# Reading the binding surface of ZapA

A tyrosine stands on a β-strand of the cell division protein ZapA from Eubacteriales, offering both an aromatic ring and a hydroxyl group. What should a 66-residue minibinder bring to it, and to the helices nearby?

Target sequence: MSDELNLVDVEINGVRYTLKGDTSPENIFKMSRHVDEQIKLVMRRNPRLSLYKAAVLVALNITEELFILREEYDSLVQILEPESKPNK

Starting binder: PSPRRTAEEIRDLREALRIAVLIAEAAEADESARRTARFEDENGRTIEIEVSISAEDARRARRRSS

All structures and binding effects here are inferred by computation, not observed. That tyrosine is the target's Tyr17. Each variant makes swaps in the best binder so far, called the reference. The first reference is the starting binder, which has no reliably modelled position on ZapA.

## The binder's first helix and its neighbours

What happens if we change leucine 13 to lysine, alanine 16 to leucine and aspartate 57 to glutamine?

Result: a predicted gain, and this variant becomes the reference. Binder Lys13 lies against target Ile62 and Leu66 and forms a salt bridge with Glu65, using both its hydrocarbon stem and its charged tip. Binder Leu16 meets target Met31 and His34, while Gln57 hydrogen-bonds to the backbone of target Arg16. No single swap can claim the credit.

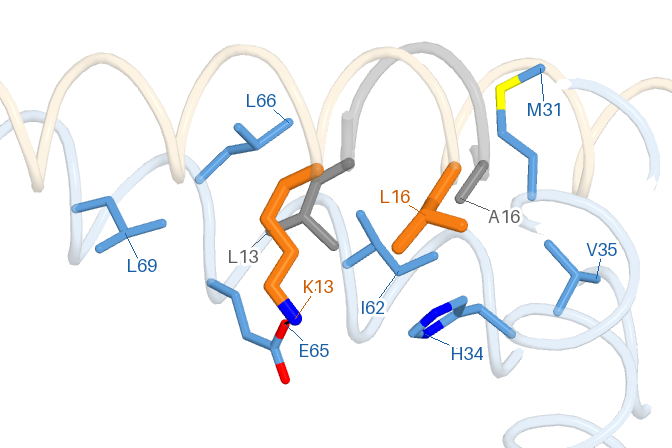
Leucine 13 to lysine and alanine 16 to leucine near Met31, His34, Ile62 and Glu65, with old side chains gray, new ones orange and target residues blue. In every panel, a dashed line is a polar contact in that particular model; the description keeps to bonds found in a majority of the models.

What about threonine 6 to serine, isoleucine 47 to leucine and glutamine 57 to alanine?

Result: a large predicted loss, with no dependable binding mode. The original residues touch target Leu69 and Tyr73, Thr23, and Arg16, respectively. Trimming or reshaping them together may loosen several supports at once.

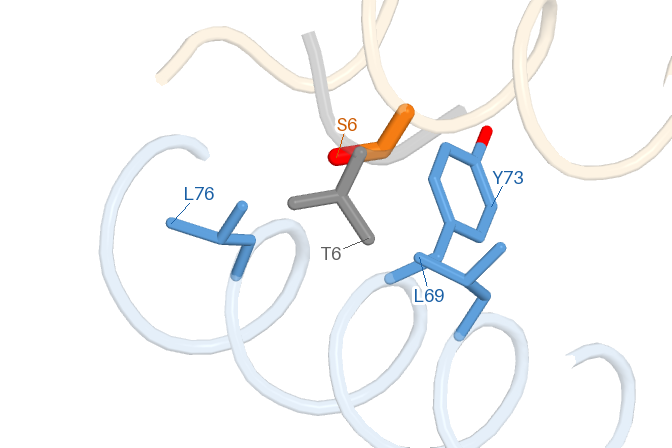
Threonine 6 to serine beside target Leu69, Tyr73 and Leu76.

How do lysine 13 to leucine, isoleucine 53 to valine and serine 65 to arginine fare?

Result: the variant underperforms badly in silico, and its placement is uncertain. Leucine cannot make the salt bridge to target Glu65, which is a plausible cause, although binder Ile53 on target Val15 and Tyr17 also changes.

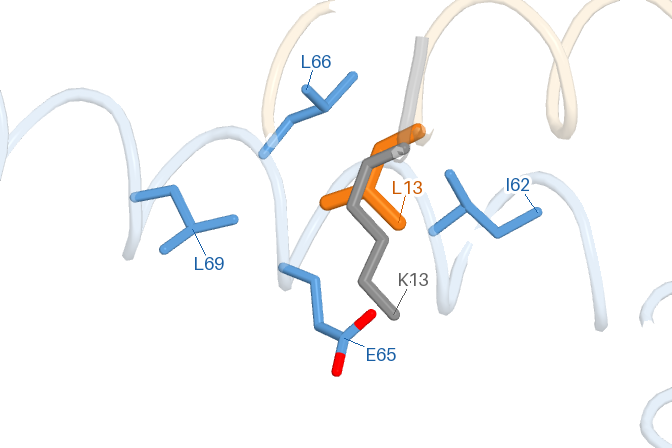
Lysine 13 to leucine among target Ile62, Glu65, Leu66 and Leu69.

What would you expect from leucine 16 to histidine with arginine 64 to lysine?

Result: the pair is expected to reduce affinity, and no clear complex emerges. Histidine may suit target Met31 and His34 less well, or lysine may miss the arginine's hydrogen bond to the backbone of target Asn13.

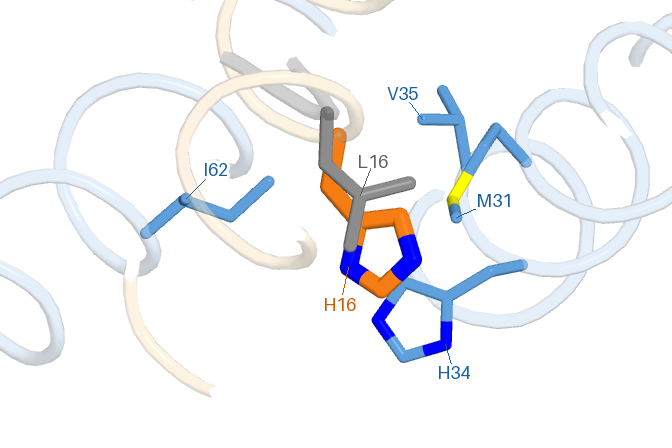
Leucine 16 to histidine near target Met31, His34 and Val35.

And glutamate 28 to glutamine, alone?

Result: a predicted loss, without a trustworthy placement. Binder Glu28 rests on target Tyr52, a contact that does not explain why removing the charge hurts here.

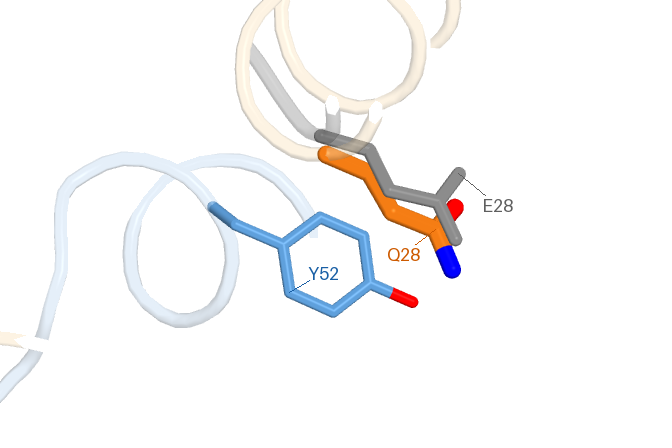
Glutamate 28 to glutamine beside target Tyr52.

Where does isoleucine 23 to valine with alanine 27 to lysine take us?

Result: to a large predicted loss and an unresolved complex. Binder Ile23 touches target Ile12, and Ala27 sits against target Leu51 and Tyr52. Valine may fall short, or the long, charged lysine may crowd its neighbours.

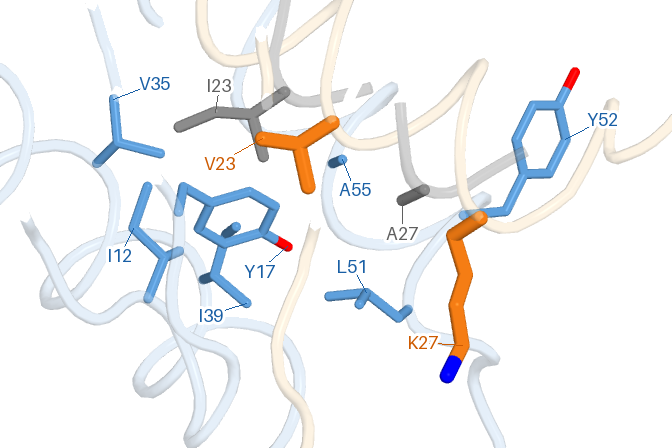
Isoleucine 23 to valine and alanine 27 to lysine near target Ile12, Tyr17, Leu51 and Tyr52.

## The paired strand and the flanking helices

What does serine 52 to glutamine do?

Result: it underperforms in silico, leaving the docking uncertain. Binder Ser52 pairs with target Thr18 backbone to backbone. Glutamine could do the same, so that contact offers no explanation.

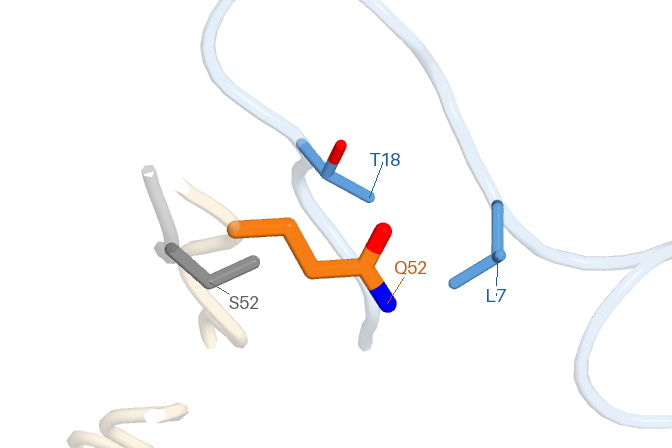
Serine 52 to glutamine, laid onto the reference's pose, near target Leu7 and Thr18.

What if glutamate 28 to glutamine comes with glutamine 57 to asparagine?

Result: a predicted loss, with no settled binding mode. The shorter asparagine may not reach the backbone of target Arg16, but the swap at 28 already loses by itself in this reference.

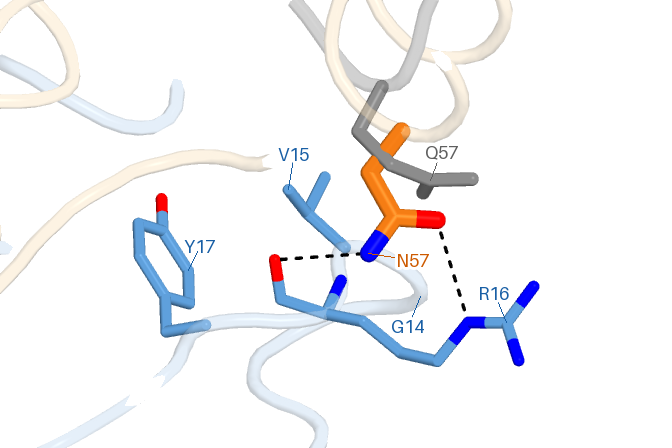
Glutamine 57 to asparagine beside target Gly14, Val15, Arg16 and Tyr17.

How does the design respond to serine 2 to isoleucine?

Result: the swap is expected to reduce affinity, and the binder is no longer placed reliably. Its Ser2 only grazes target Leu76, so the cause is unclear.

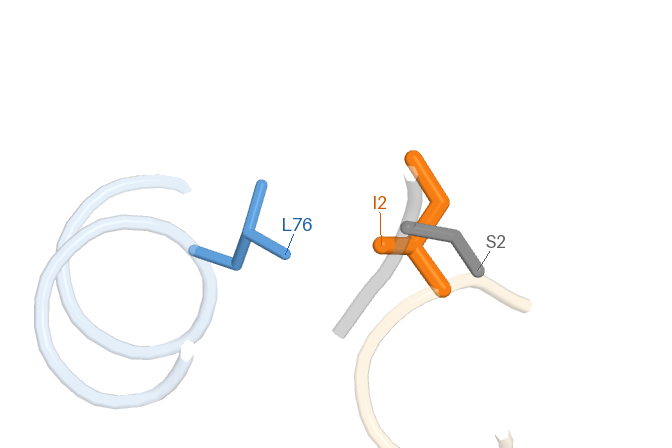
Serine 2 to isoleucine near target Leu76.

What follows from threonine 6 to serine, leucine 16 to alanine, isoleucine 53 to valine and glutamine 57 to glutamate?

Result: essentially a tie in silico, so the reference stays. The smaller residues at 6, 16 and 53 keep target Tyr73, Met31 and Tyr17 but release Leu69, His34 and Val15. Binder Glu57 preserves the hydrogen bond to target Arg16. New packing, including binder Asp12 on target Met31 and Lys13 on target Leu69, may compensate.

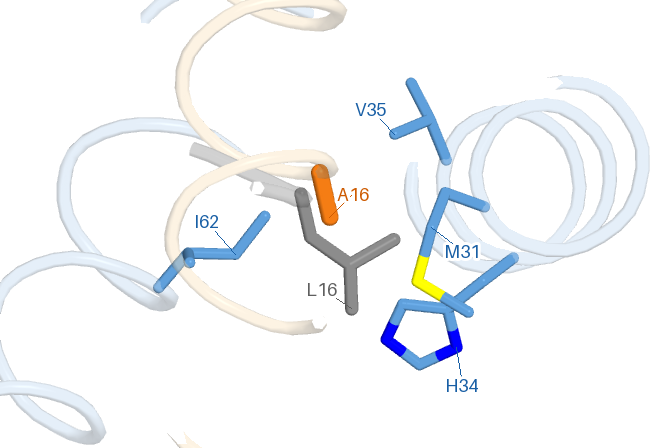
Leucine 16 to alanine near target Met31, His34 and Val35.

## Around target Tyr17, Tyr52 and the nearby loop

What comes of adding a hydroxyl, with alanine 27 to serine?

Result: this variant outperforms the reference in silico and replaces it. Binder Ser27 stays against target Tyr52 and now hydrogen-bonds to Tyr17, suggesting that a small polar group suits the space between these rings. Further off, binder Ala61 and Ser65 gain hydrogen bonds to the backbones of target Leu51 and Pro47, which may contribute.

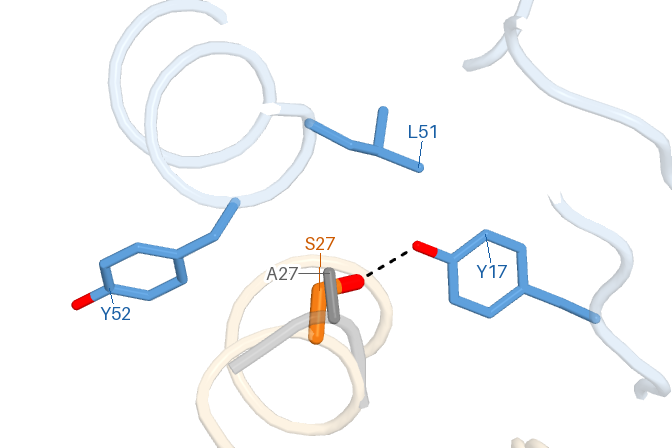
Alanine 27 to serine among target Tyr17, Leu51 and Tyr52.

Now, how about serine 27 to leucine, glutamate 50 to glutamine, glutamine 57 to phenylalanine and arginine 60 to glutamine?

Result: a large predicted loss, with no credible docking. Leucine and phenylalanine side chains cannot supply the hydrogen bonds to target Tyr17 and Arg16. That may matter, though the other swaps could share the blame.

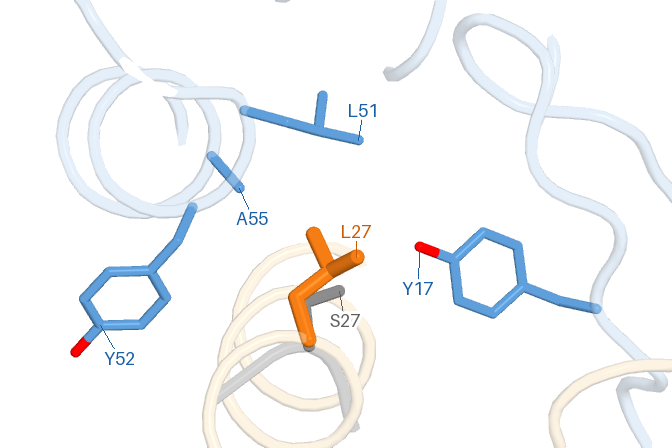
Serine 27 to leucine near target Tyr17, Leu51, Tyr52 and Ala55.

What do you make of glutamate 9 to valine, alanine 20 to tyrosine, isoleucine 23 to tryptophan and isoleucine 53 to phenylalanine?

Result: they are expected to reduce affinity sharply, and the complex becomes ill-defined. Binder Ala20 already touches target Ala59, while Ile23 and Ile53 both meet target Tyr17. Bulky rings probably overfill this region.

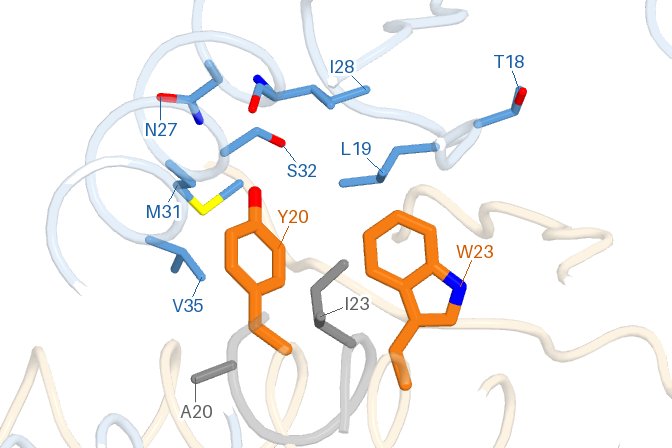
Isoleucine 23 to tryptophan and alanine 20 to tyrosine, laid onto the reference's pose, with target Leu19, Ile28, Met31 and Val35.

And arginine 62 to glutamine with serine 65 to valine?

Result: the variant underperforms heavily in silico and finds no firm placement. Binder Arg62 merely brushes target Ser50, whereas Ser65 hydrogen-bonds to the target backbone at Pro47 and Leu49. Losing that hydroxyl seems the likelier cause.

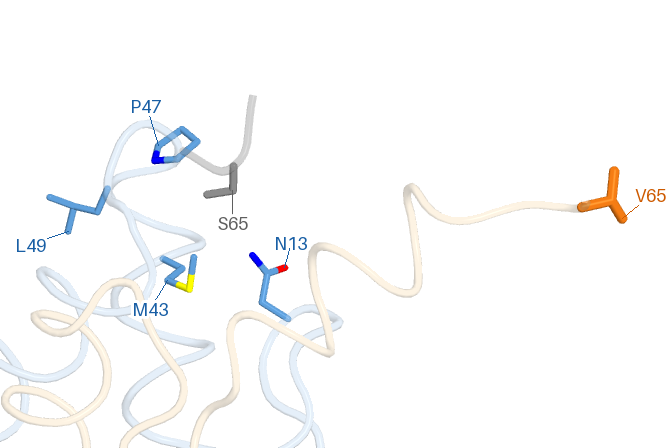
Serine 65 to valine, laid onto the reference's pose, near target Met43, Pro47 and Leu49.

What does an added methyl do, in serine 52 to threonine?

Result: a large predicted loss. Backbone pairing with target Thr18 survives and binder Ala26 gains contact with target Tyr17, but binder Ser65 loses its bonds to target Pro47 and Leu49. The cost may lie in that distant change, since nothing local accounts for it.

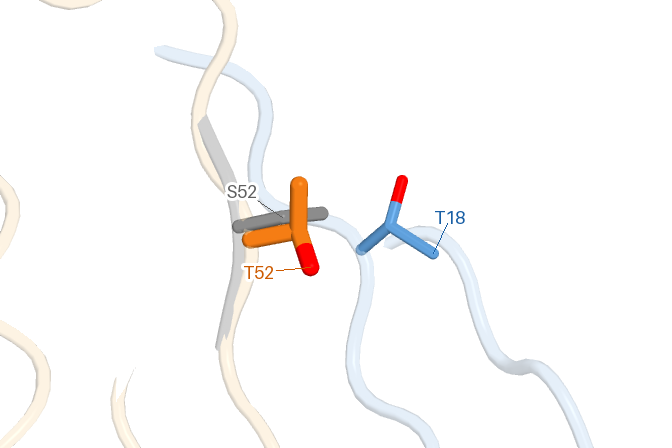
Serine 52 to threonine beside target Thr18.

## The target's long helix and the edges of the site

How does threonine 6 to leucine fare alongside glutamate 28 to glutamine?

Result: the pair is expected to enhance affinity, and both swaps enter the reference. Binder position 6 still meets target Glu72 and Tyr73, and position 28 still meets Tyr52. Leucine may cover Tyr73 better. Gln28 alone lost earlier, but in a reference without Ser27, so neither swap's contribution is isolated.

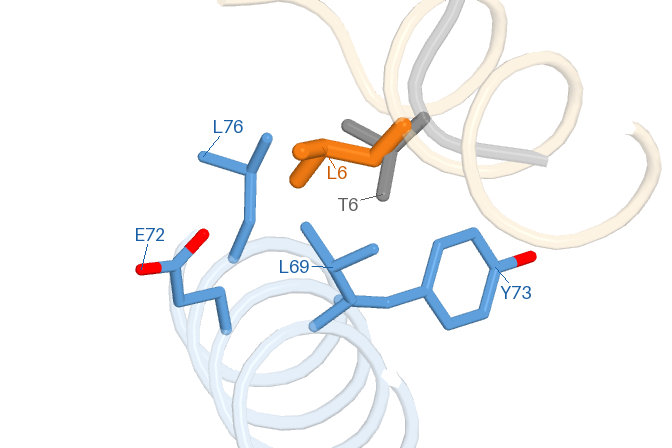
Threonine 6 to leucine near target Leu69, Glu72, Tyr73 and Leu76.

What happens with isoleucine 10 to glutamate, isoleucine 23 to tyrosine, serine 27 to valine and arginine 60 to glycine?

Result: a large predicted loss, with no convincing complex. A charge replaces hydrophobic packing on target Leu69 and Tyr73, a ring may crowd Ile12, and the hydroxyl bonded to Tyr17 disappears. Glycine may also weaken the binder's second helix.

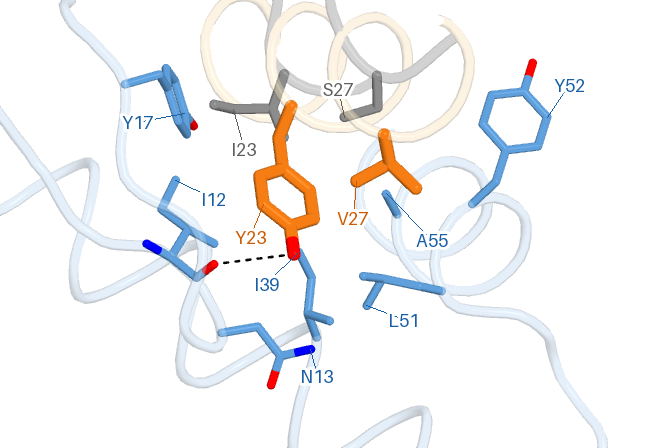
Isoleucine 23 to tyrosine and serine 27 to valine near target Ile12, Tyr17 and Tyr52.

What happens with isoleucine 47 to valine, glutamate 48 to valine, serine 52 to threonine and serine 66 to glutamine?

Result: this variant outperforms the reference in silico, and all its swaps carry forward. Binder Val48 keeps the backbone bonds to target Asp22 while removing a nearby negative charge, plausibly easing repulsion. Binder Val47 still touches target Thr23, and Gln66 settles against target Pro47 and Arg48. The binder's Thr52, costly alone earlier, still pairs with target Thr18, so its effect appears to depend on context.

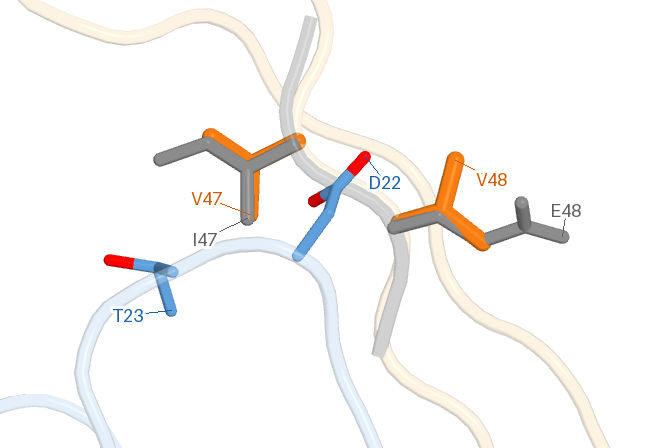
Glutamate 48 to valine and isoleucine 47 to valine beside target Asp22 and Thr23.

What would you predict for glutamate 9 to arginine, isoleucine 10 to alanine and arginine 64 to glutamine?

Result: a large predicted loss. Binder Arg9 still touches target Leu69, and Gln64 gains hydrogen bonds to target Asn13. However, binder Ala10 scarcely reaches the patch of target Leu66, Leu69 and Arg70 that isoleucine covers, and hydrogen bonds to target Leu51 and Tyr52 vanish. These losses probably outweigh the new bonds.

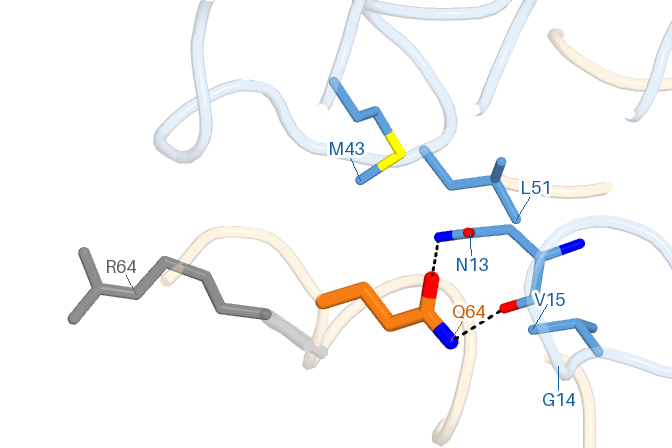
Arginine 64 to glutamine, with the reference binder laid onto the new pose, near target Asn13, Gly14 and Val15.

## The whole interface

The best design carries Leu6, Lys13, Leu16, Ser27, Gln28, Val47, Val48, Thr52, Gln57 and Gln66. It shows a large predicted gain over the start, and its interface is modelled with confidence.

Final binder: PSPRRLAEEIRDKRELLRIAVLIAEASQADESARRTARFEDENGRTVVIEVTISAEQARRARRRSQ

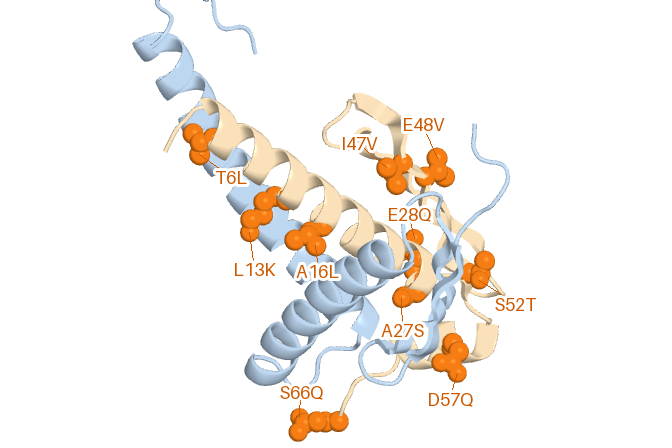
The final complex, with the target pale blue, the binder pale orange and side chains that differ from the start as orange spheres.

So what does ZapA want? Along the binder's first helix, the predictions favor hydrophobic side chains at 6 and 10, against target Tyr73, Leu69 and Leu66, and lysine at 13, opposite target Glu65. Leucine serves at 16, although alanine is tolerated in one combination. They also favor a small residue at 20, isoleucine at 23 and serine at 27, which bonds to target Tyr17 and is the only gain traced to a single swap.

Elsewhere, they favor a binder strand whose positions 48, 50 and 52 pair with target Asp22, Lys20 and Thr18, probably with no negative charge at 48. Polar side chains at binder positions 57 and 65 reach the target backbone at Arg16 and Leu49.

The predictions discourage aromatic bulk at binder positions 20 and 23, larger residues at 27, and a tiny or charged residue at 10, though all of these warnings come from combined swaps. Glutamine at 28 and threonine at 52 appear in gains only alongside other changes, so avoid assuming that either helps alone.